The target is spore coat polysaccharide biosynthesis protein F from Brachyspira, possibly a single domain of it.

Target sequence: MKKIVIILASRLGSTRLPQKALKPMANCDSMLELIIKRLRSSKRANDVIVATEEKSYEAFKNIFDKLKCSYFVGSEEDVLNRYRKAAEEFNADIVVRATGDNPLVSVKALDMIIDYHIEKNADLSHYDLLPYGSGVEVINYEALKIADDNSKDAFEHEHITQYHYRNPDKFKIENPEVKEEFAMPELRTTVDTIEDYNNVCKIFEKYNNDIYVDVDTIISDIRNGR

Starting nanobody, numbered sequentially along the chain: QVQLVESGGGLVQAGGSLRLSCAASGATFSSYAMTWFRQAPGKEREFVAAVSKSGKYTTYLPSVKGRFTISRDNAKNTVYLQMSSLKPEDTAVYYCGGLAPSSGREPEFYAYWGQGTQVTVSS

Folding the sequences together gives this model.
């Protein structure tokens, strides 16, 4: 059986919104806590871990203790290496890449793209048409290892799937369009600025701070004028 | 493998119109969402518009919505950006990006870039 690990990349540094990972959101004391809890609701993943670097670990360690959340501390600059080493430490066969600025990550879509990835025997899979900030990438550990071992490009080490997209003859890459009830690419769900943070908080408030509300519900309400 | 060539830029008066084209060569243009980005001097590359691989879905930077229209012709392997009501702040080099499955706004998801085409809007 394949071990599927969600690896959440999160770090404290942010130019446009300082310490955004620690800002409270909905019923959670921090956005990081909210994202971890949401990701843990996956029905396909075997584990959720946080990959970070030394300075951020010191800021996050009480959250990890509170939630009993596994973590990996690795390179600040070499994000590809950090993911590859985290995957090795946790014996992942399949990695789900999640990022710490996406509090409305769609766990329903995450579970669906895992199933699609396995069915297609893909190396890398990502849904098109999800709200901006609601998707994940699914990548085989072996594809991640190949990229880390072979890329000499600093940009590819900073952006962990660029090696794969630049070498499409070496990898089976699948980019299906998500089904209609999840498709609203004009909806912004990522948090980069204070305006983004406020907008996402208002979305959660609309749903009584239910941290598990998924984008299909949100999209349906928008389409129906609610 | 995939090559992208932008064209249609130029100098135009405020309020004017331009149509940009991005011709793609190489395999499977219809397999990719296509995106226009722009970069003004001293600024980061910013998302302008995207069209899904089927052409069914489009998204726009709020400041250009209603003025710009993205479209694609899969038979000609070409994506277009029709720009109208141009403003001086639209002055930038315009790039098309490809081989990113996402209609997302992050330039780092895009594996291939054209050379860009300059758009200059004078007051």
């Amino acid at each position: 059986m394949k071990k599927i690990v969600i690896i959440l990349a999160s770090r404290l540094g942010s130019t446009r919104l300082p310490q955004k990972a620690l800002k409270p959101m909905a019923n959670c004391d921090s956005m990081l806590e909210l994202i971890i809890k949401r990701l843990r609701s996956s029905k396909r993943a075997n584990d959720v871990i946080v990959a970070t670097e030394e300075k951020s670990y010191e800021a996050f360690k009480n959250i990890f203790d509170k939630l009993k959340c596994s973590y990996f501390v690795g390179s600040e600059e070499d994000v590809l290496n950090r993911y590859r080493k985290a995957a090795e430490e946790f014996n992942a066969d399949i990695v789900v890449r999640a990022t710490g600025d996406n509090p409305l990550v769609s766990v329903k879509a995450l579970d669906m793209i895992i199933d699609y990835h396995i069915e297609k025997n893909a190396d890398l899979s990502h849904y098109d048409l999800l709200p901006y900030g609601s998707g994940v990438e699914v990548i085989n550990y072996e594809a991640l290892k190949i990229a880390d071992d072979n890329s000499k490009d600093a940009f590819e080490h900073e952006h962990i799937t660029q090696y794969h997209y630049r070498n499409p003859d070496k990898f089976k890459i699948e980019n299906p369009e998500v089904k209609e009830e999840f498709a609203m690419p004009e909806l912004r769900t990522t948090v980069d600025t204070i305006e983004d943070y406020n907008n996402v908080c208002k979305i959660f408030e609309k749903y009584n701070n239910d941290i598990y509300v998924d984008v299909d519900t949100i999209i349906s309400d928008i389409r129906n004028g609610r | 493998q995939v090559q992208l060539v932008e064209s249609g830029g130029g100098l135009v008066q405020a309020g004017g119109s331009l149509r940009l084209s991005c011709a793609a060569s190489g395999a499977t243009f219809s397999s990719y969402a296509m995106t226009w980005f722009r970069q003004a001097p001293g600024k980061e590359r910013e998302f302008v518009a995207a069209v899904s691989k089927s052409g069914k879905y489009t998204t726009y930077l709020p400041s250009v919505k209603g003025r710009f229209t993205i479209s694609r012709d899969n038979a000609k392997n070409t994506v277009y950006l029709q720009m109208s009501s141009l403003k001086p702040e639209d002055t930038a080099v315009y790039y098309c990006g490809g081989l990113a499955p996402s209609s997302g706004r992050e330039p780092e998801f895009y594996a291939y870039w054209g050379q860009g085409t300059q758009v200059t809007v004078s007051s």

Every structure and binding outcome described here is a computational prediction, not a measurement.

The first variant modeled is E106Y with Y110Q, and it appears to impair binding. In the binder's CDR3, Glu106 hydrogen-bonds to the target's Tyr132, despite lying near the target's similarly charged Asp192, while Tyr110 only grazes the target's Gln162. The variant cannot be placed reliably on the target, so neither change can be singled out. The starting design remains the parent, the best design so far.

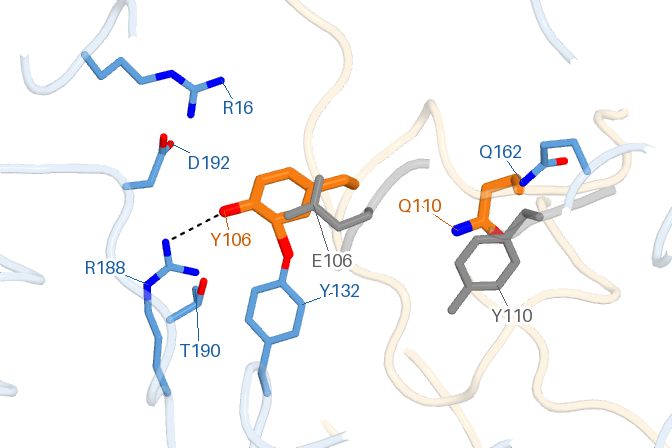
E106Y and Y110Q near the target's Tyr132, Gln162 and Asp192, with old side chains in gray, new ones in orange and target residues in blue. The close-ups each come from a single predicted structure, whose polar contacts are dashed; a bond that most other predictions lack is treated as absent in the text.

With P101Q and S103G, predicted affinity improves over the parent. In CDR3, Pro101 rests against the target's His126 and Tyr165, and Gln101 keeps only Tyr165. Gly103 brushes the target's Tyr132, where serine had no lasting contact. These contacts do not explain the gain, though glycine may let the loop bend more comfortably. Both changes carry forward.

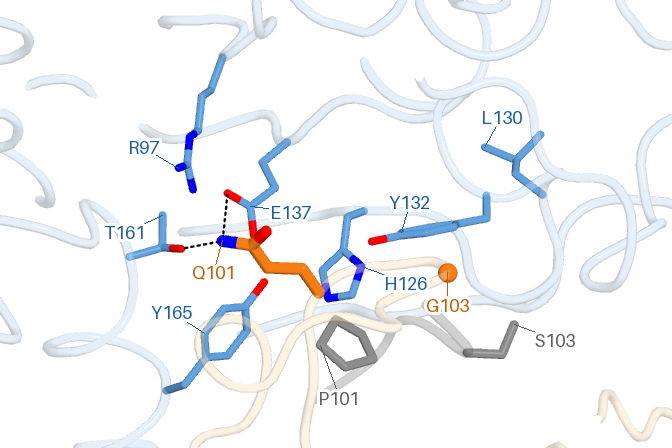
P101Q and S103G near the target's His126, Tyr132 and Tyr165, with the old binder laid onto the new pose.

Carrying K56F and T59H, the binder is predicted to bind far worse than the parent. In CDR2, Lys56 lightly touches the target's Glu180, and Thr59 lies against the target's Pro185 and Glu186. No dependable pose emerges for the variant. Losing a positive charge beside an acidic surface could hurt, as could crowding it with rings.

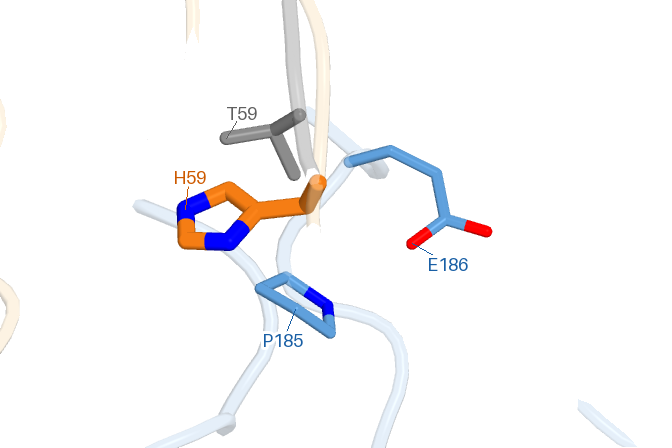
T59H beside the target's Pro185 and Glu186.

As a variant of the parent, K53N with E106L is a weaker binder in the prediction. In CDR2, Asn53 keeps lysine's hydrogen bond to the backbone of the target's Asn175, and both it and Ser54 gain backbone hydrogen bonds to the target's Glu177. In CDR3, however, Leu106 cannot make glutamate's hydrogen bond to the target's Tyr132, and the binder's Arg105 also leaves that ring. The losses in CDR3 may outweigh the gains.

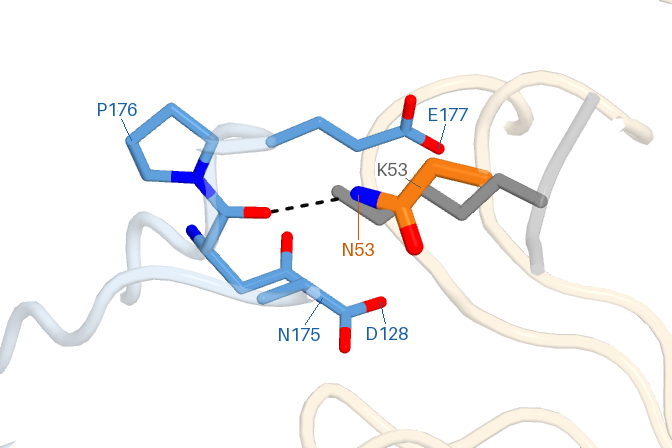
K53N beside the target's Asn175, Pro176 and Glu177.

Consider R105W: relative to the parent, computed affinity is lowered. Arg105 in CDR3 lies against the target's Tyr132, while the tryptophan variant has no trustworthy placement. A flexible, charged side chain may fit beside that ring more readily than a rigid indole does.

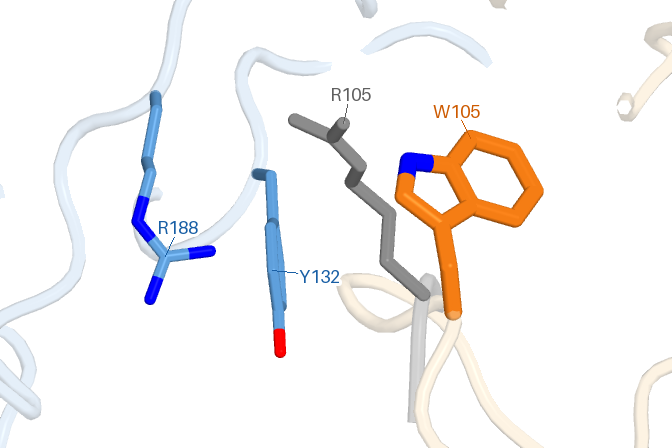
R105W near the target's Tyr132 and Arg188.

Following K53H, the binder is expected to bind more weakly. The parent's Lys53 hydrogen-bonds to the backbone of the target's Asn175, and the variant's pose is too uncertain to show what histidine does. Asparagine can also make that bond, so a positive charge is not required for it. The shape of the histidine ring may be the difficulty.

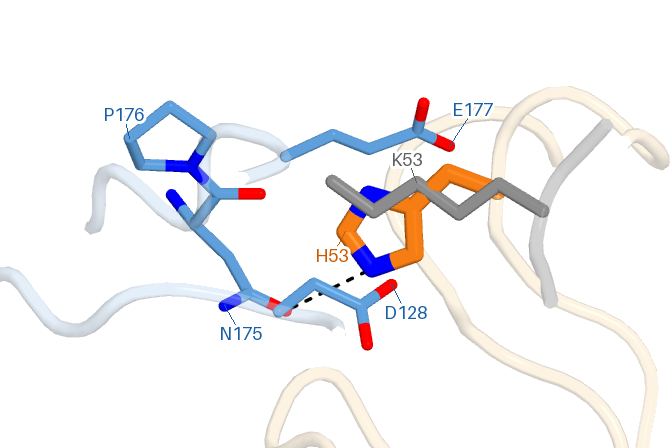
K53H near the target's Asp128, Asn175 and Glu177.

Modeled next is F109Y with Y112S, which appears to weaken binding. In the parent's CDR3, Phe109 skims the target's Gln162, and Tyr112 hydrogen-bonds to the backbone of the target's Tyr165. Serine may be too short to make that bond, or the added hydroxyl at 109 may fit poorly. Without a reliable pose, both possibilities stay open.

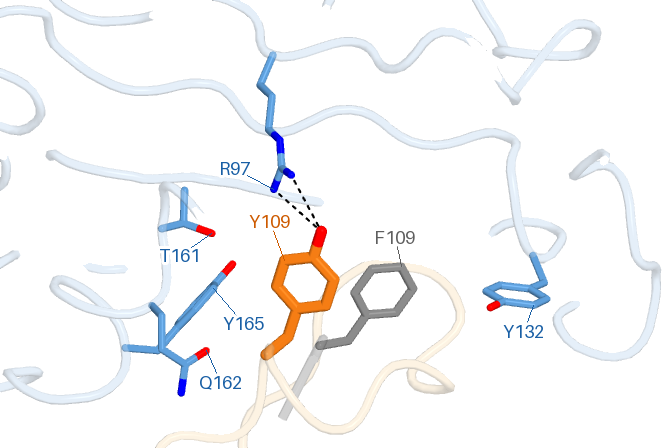
F109Y near the target's Thr161, Gln162 and Tyr165.

With R105D and F109L, predicted affinity is greatly diminished. The changes replace the arginine lying on the target's Tyr132 and the phenylalanine near the target's Gln162, and the model finds no convincing complex. Charge reversal at 105 and loss of the ring at 109 are both plausible causes.

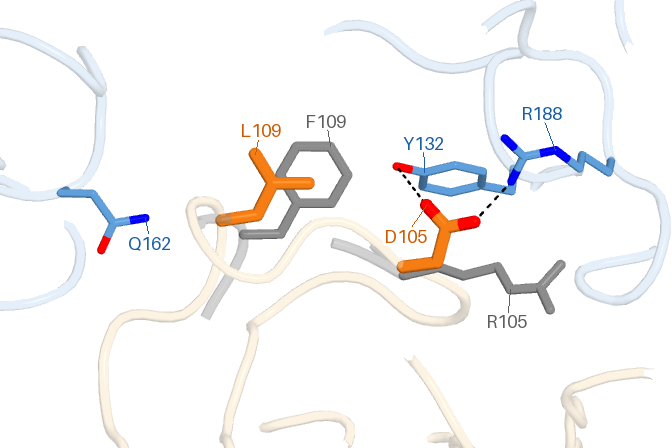
R105D and F109L near the target's Tyr132, Gln162 and Arg188.

Carrying Y112H, the binder is predicted to bind better than the parent. His112 preserves the hydrogen bond to the backbone of the target's Tyr165 and adds packing against its Arg166. Elsewhere, the binder's Lys53 and Ser54 engage the target's Glu177, and Leu99 meets the target's Pro168, although Glu106 loses its bond to the target's Tyr132. The smaller ring may let the binder settle differently while still offering a hydrogen bond. This variant becomes the parent.

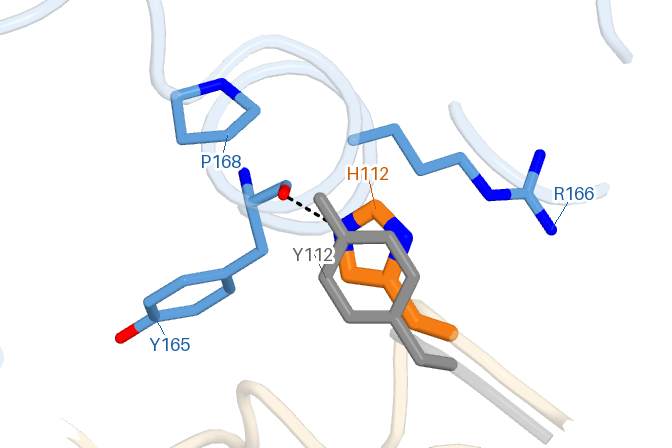
Y112H beside the target's Tyr165, Arg166 and Pro168.

As a variant of this parent, Q101P with S102P is a stronger binder in the model. Gln101, which in this parent hydrogen-bonds to the target's Arg97 and Thr161, reverts to a proline against the target's Tyr165. Ser102 touches the target's His126 and bonds to its Tyr127 backbone, whereas Pro102 gives up that bond and nestles against His126, Tyr127, Asp128 and Asn175 of the target.

The binder's Ser52 also gains a hydrogen bond to the target's Glu177, and Phe109 reaches the target's Phe155 and His159, while the binder's Thr59 and Ala100 lose contacts. Proline restricts backbone motion, so the pair may hold CDR3 in a shape that suits this surface. Both changes are kept.

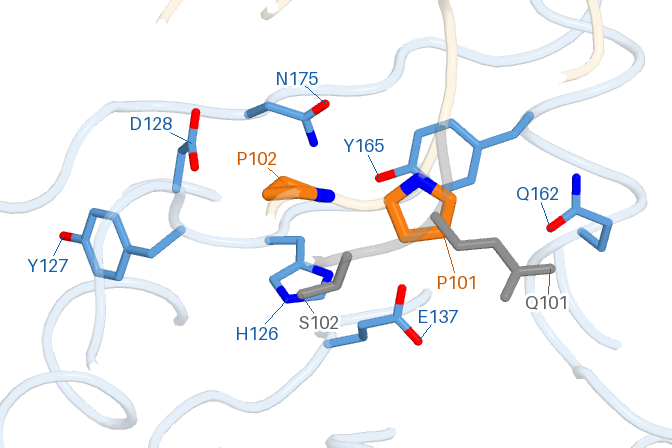
Q101P and S102P near the target's His126, Tyr127, Asp128, Tyr165 and Asn175, with the old binder laid onto the new pose.

Consider S54G with F109M: computed affinity falls far below the parent's. Ser54 hydrogen-bonds to the target's Glu177 through both backbone and side chain, but Gly54 hardly reaches it. Met109 keeps phenylalanine's packing against the target's Phe155 and Gln162, yet loses the contact with its His159 and the backbone hydrogen bond to Gln162. A polar anchor and an aromatic cluster are disturbed together, and either could account for the drop.

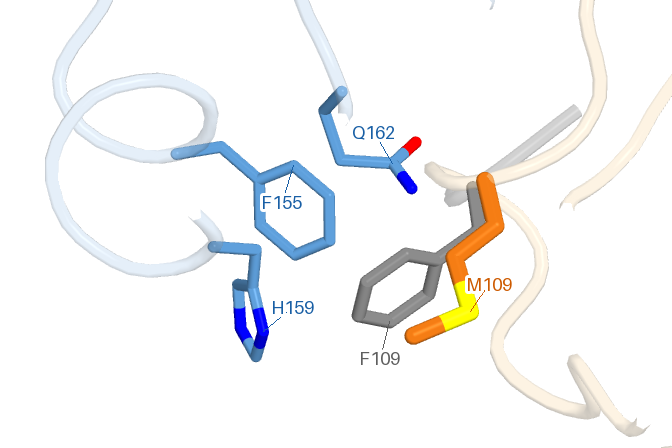
F109M among the target's Phe155, His159 and Gln162.

Following Y57V and A100G, the binder is expected to bind much more weakly. Tyr57 in CDR2 spans the target's Leu129, Ala183 and Pro185 and hydrogen-bonds to its Glu180. Valine, short and without a hydroxyl, retains only Leu129. Position 100 in CDR3 makes only glancing contact before and after. The pose shifts, with the binder's Lys53 and Ser54 losing backbone bonds to the target's Glu177 as CDR3 regains the target's Tyr132. The lost tyrosine is a likely contributor, but its effect is not isolated.

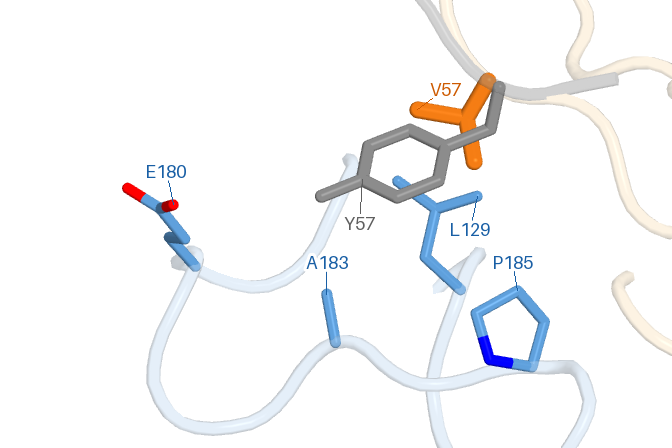
Y57V near the target's Leu129, Glu180, Ala183 and Pro185.

With G104S and H112Y, predicted affinity improves over the parent. Position 104 in CDR3 has no stable target contact as either residue. His112 by now only brushes the target's Tyr165 and Pro168, while the restored tyrosine sits against Pro168. The larger ring may suit the loop as it now lies, or serine may limit the loop's flexibility. Since Y112H helps an earlier parent, the preference at 112 may depend on its surroundings. Both changes carry forward.

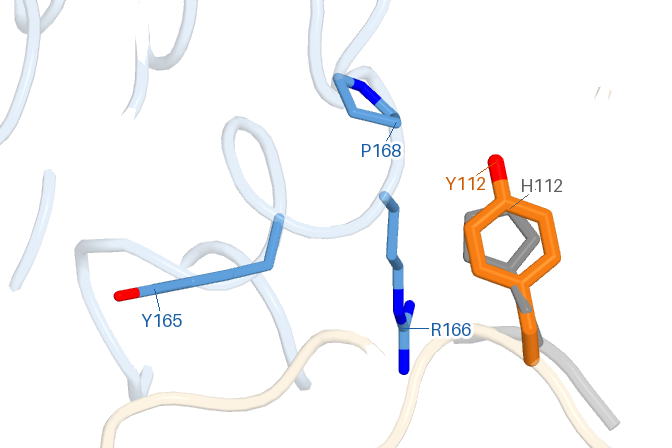
H112Y beside the target's Tyr165, Arg166 and Pro168.

Carrying F109L and A111L, the binder is predicted to bind far worse. Like methionine, Leu109 keeps the target's Phe155 and Gln162 but loses its His159 and the backbone bond to Gln162. Leu111 meets the target's Arg166 just as alanine does, gaining no new partner for its bulk. The binder's Ser52 and Ser54 also lose hydrogen bonds to the target's Glu177. The repeated pattern suggests that hydrophobicity alone is not enough at 109.

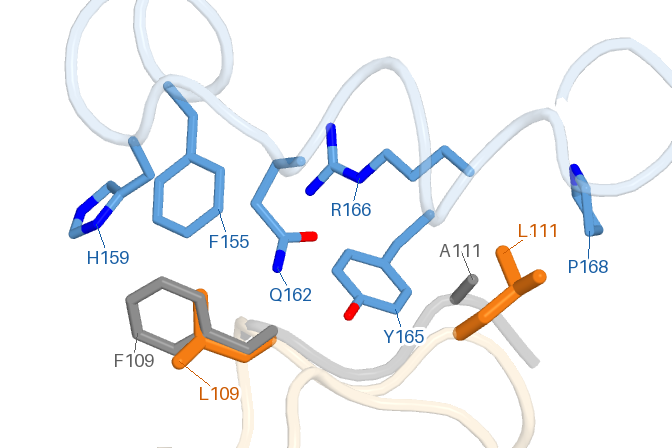
F109L and A111L near the target's Phe155, His159, Gln162 and Arg166.

As a variant of the parent, A33Y with A100G is a much weaker binder in the prediction. Position 33 in CDR1 still just grazes the target's Asp128, and position 100 its Tyr165 and Asn175. These local contacts do not explain the result, though farther away the binder's Phe109 loses its backbone bond to the target's Gln162. Glycine may loosen CDR3, or the tyrosine may crowd it.

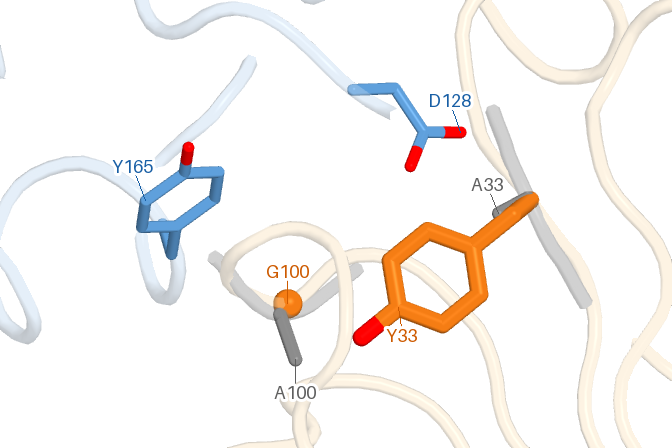
A33Y and A100G near the target's Asp128 and Tyr165.

The best design overall is the parent produced by G104S and H112Y. With positions 101 and 112 back to their original residues, it differs from the start by S102P, S103G and G104S. It is predicted to bind far better than the start, and its interface is modeled with confidence.

Final sequence: QVQLVESGGGLVQAGGSLRLSCAASGATFSSYAMTWFRQAPGKEREFVAAVSKSGKYTTYLPSVKGRFTISRDNAKNTVYLQMSSLKPEDTAVYYCGGLAPPGSREPEFYAYWGQGTQVTVSS

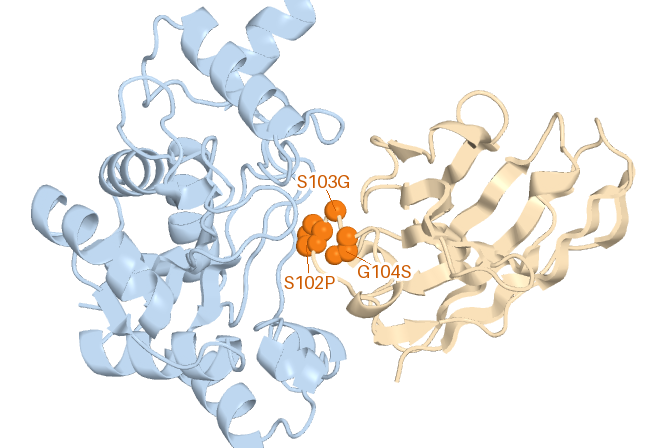
The final complex, with the target in pale blue, the binder in pale orange and the side chains that differ from the start as orange spheres.

Against this target, the predictions favor a polar grip from CDR2 and close packing from CDR3. In CDR2, small hydroxyl side chains at 52 and 54 hydrogen-bond to the target's Glu177, Lys53 bonds to the backbone of the target's Asn175, and a tyrosine at 57 covers the target's Leu129 and Ala183.

In CDR3, they favor prolines at 101 and 102, against the target's Tyr165 and its stretch from His126 to Asp128, followed by glycine and serine, which may shape the loop. Phenylalanine is preferred at 109, among the target's Phe155, His159 and Gln162, with the binder's Glu108 alongside. Alanine suffices at 111 against the target's Arg166, while Leu99 and an aromatic ring at 112 cover the target's Pro168.

The predictions disfavor histidine at 53 and tryptophan at 105, each tested alone. On the less direct evidence of paired changes, they also argue against replacing Phe109 or Glu106, putting glycine at 54 or 100, shortening Tyr57, placing an acid at 105, or adding bulk at 33, 56, 59 or 111.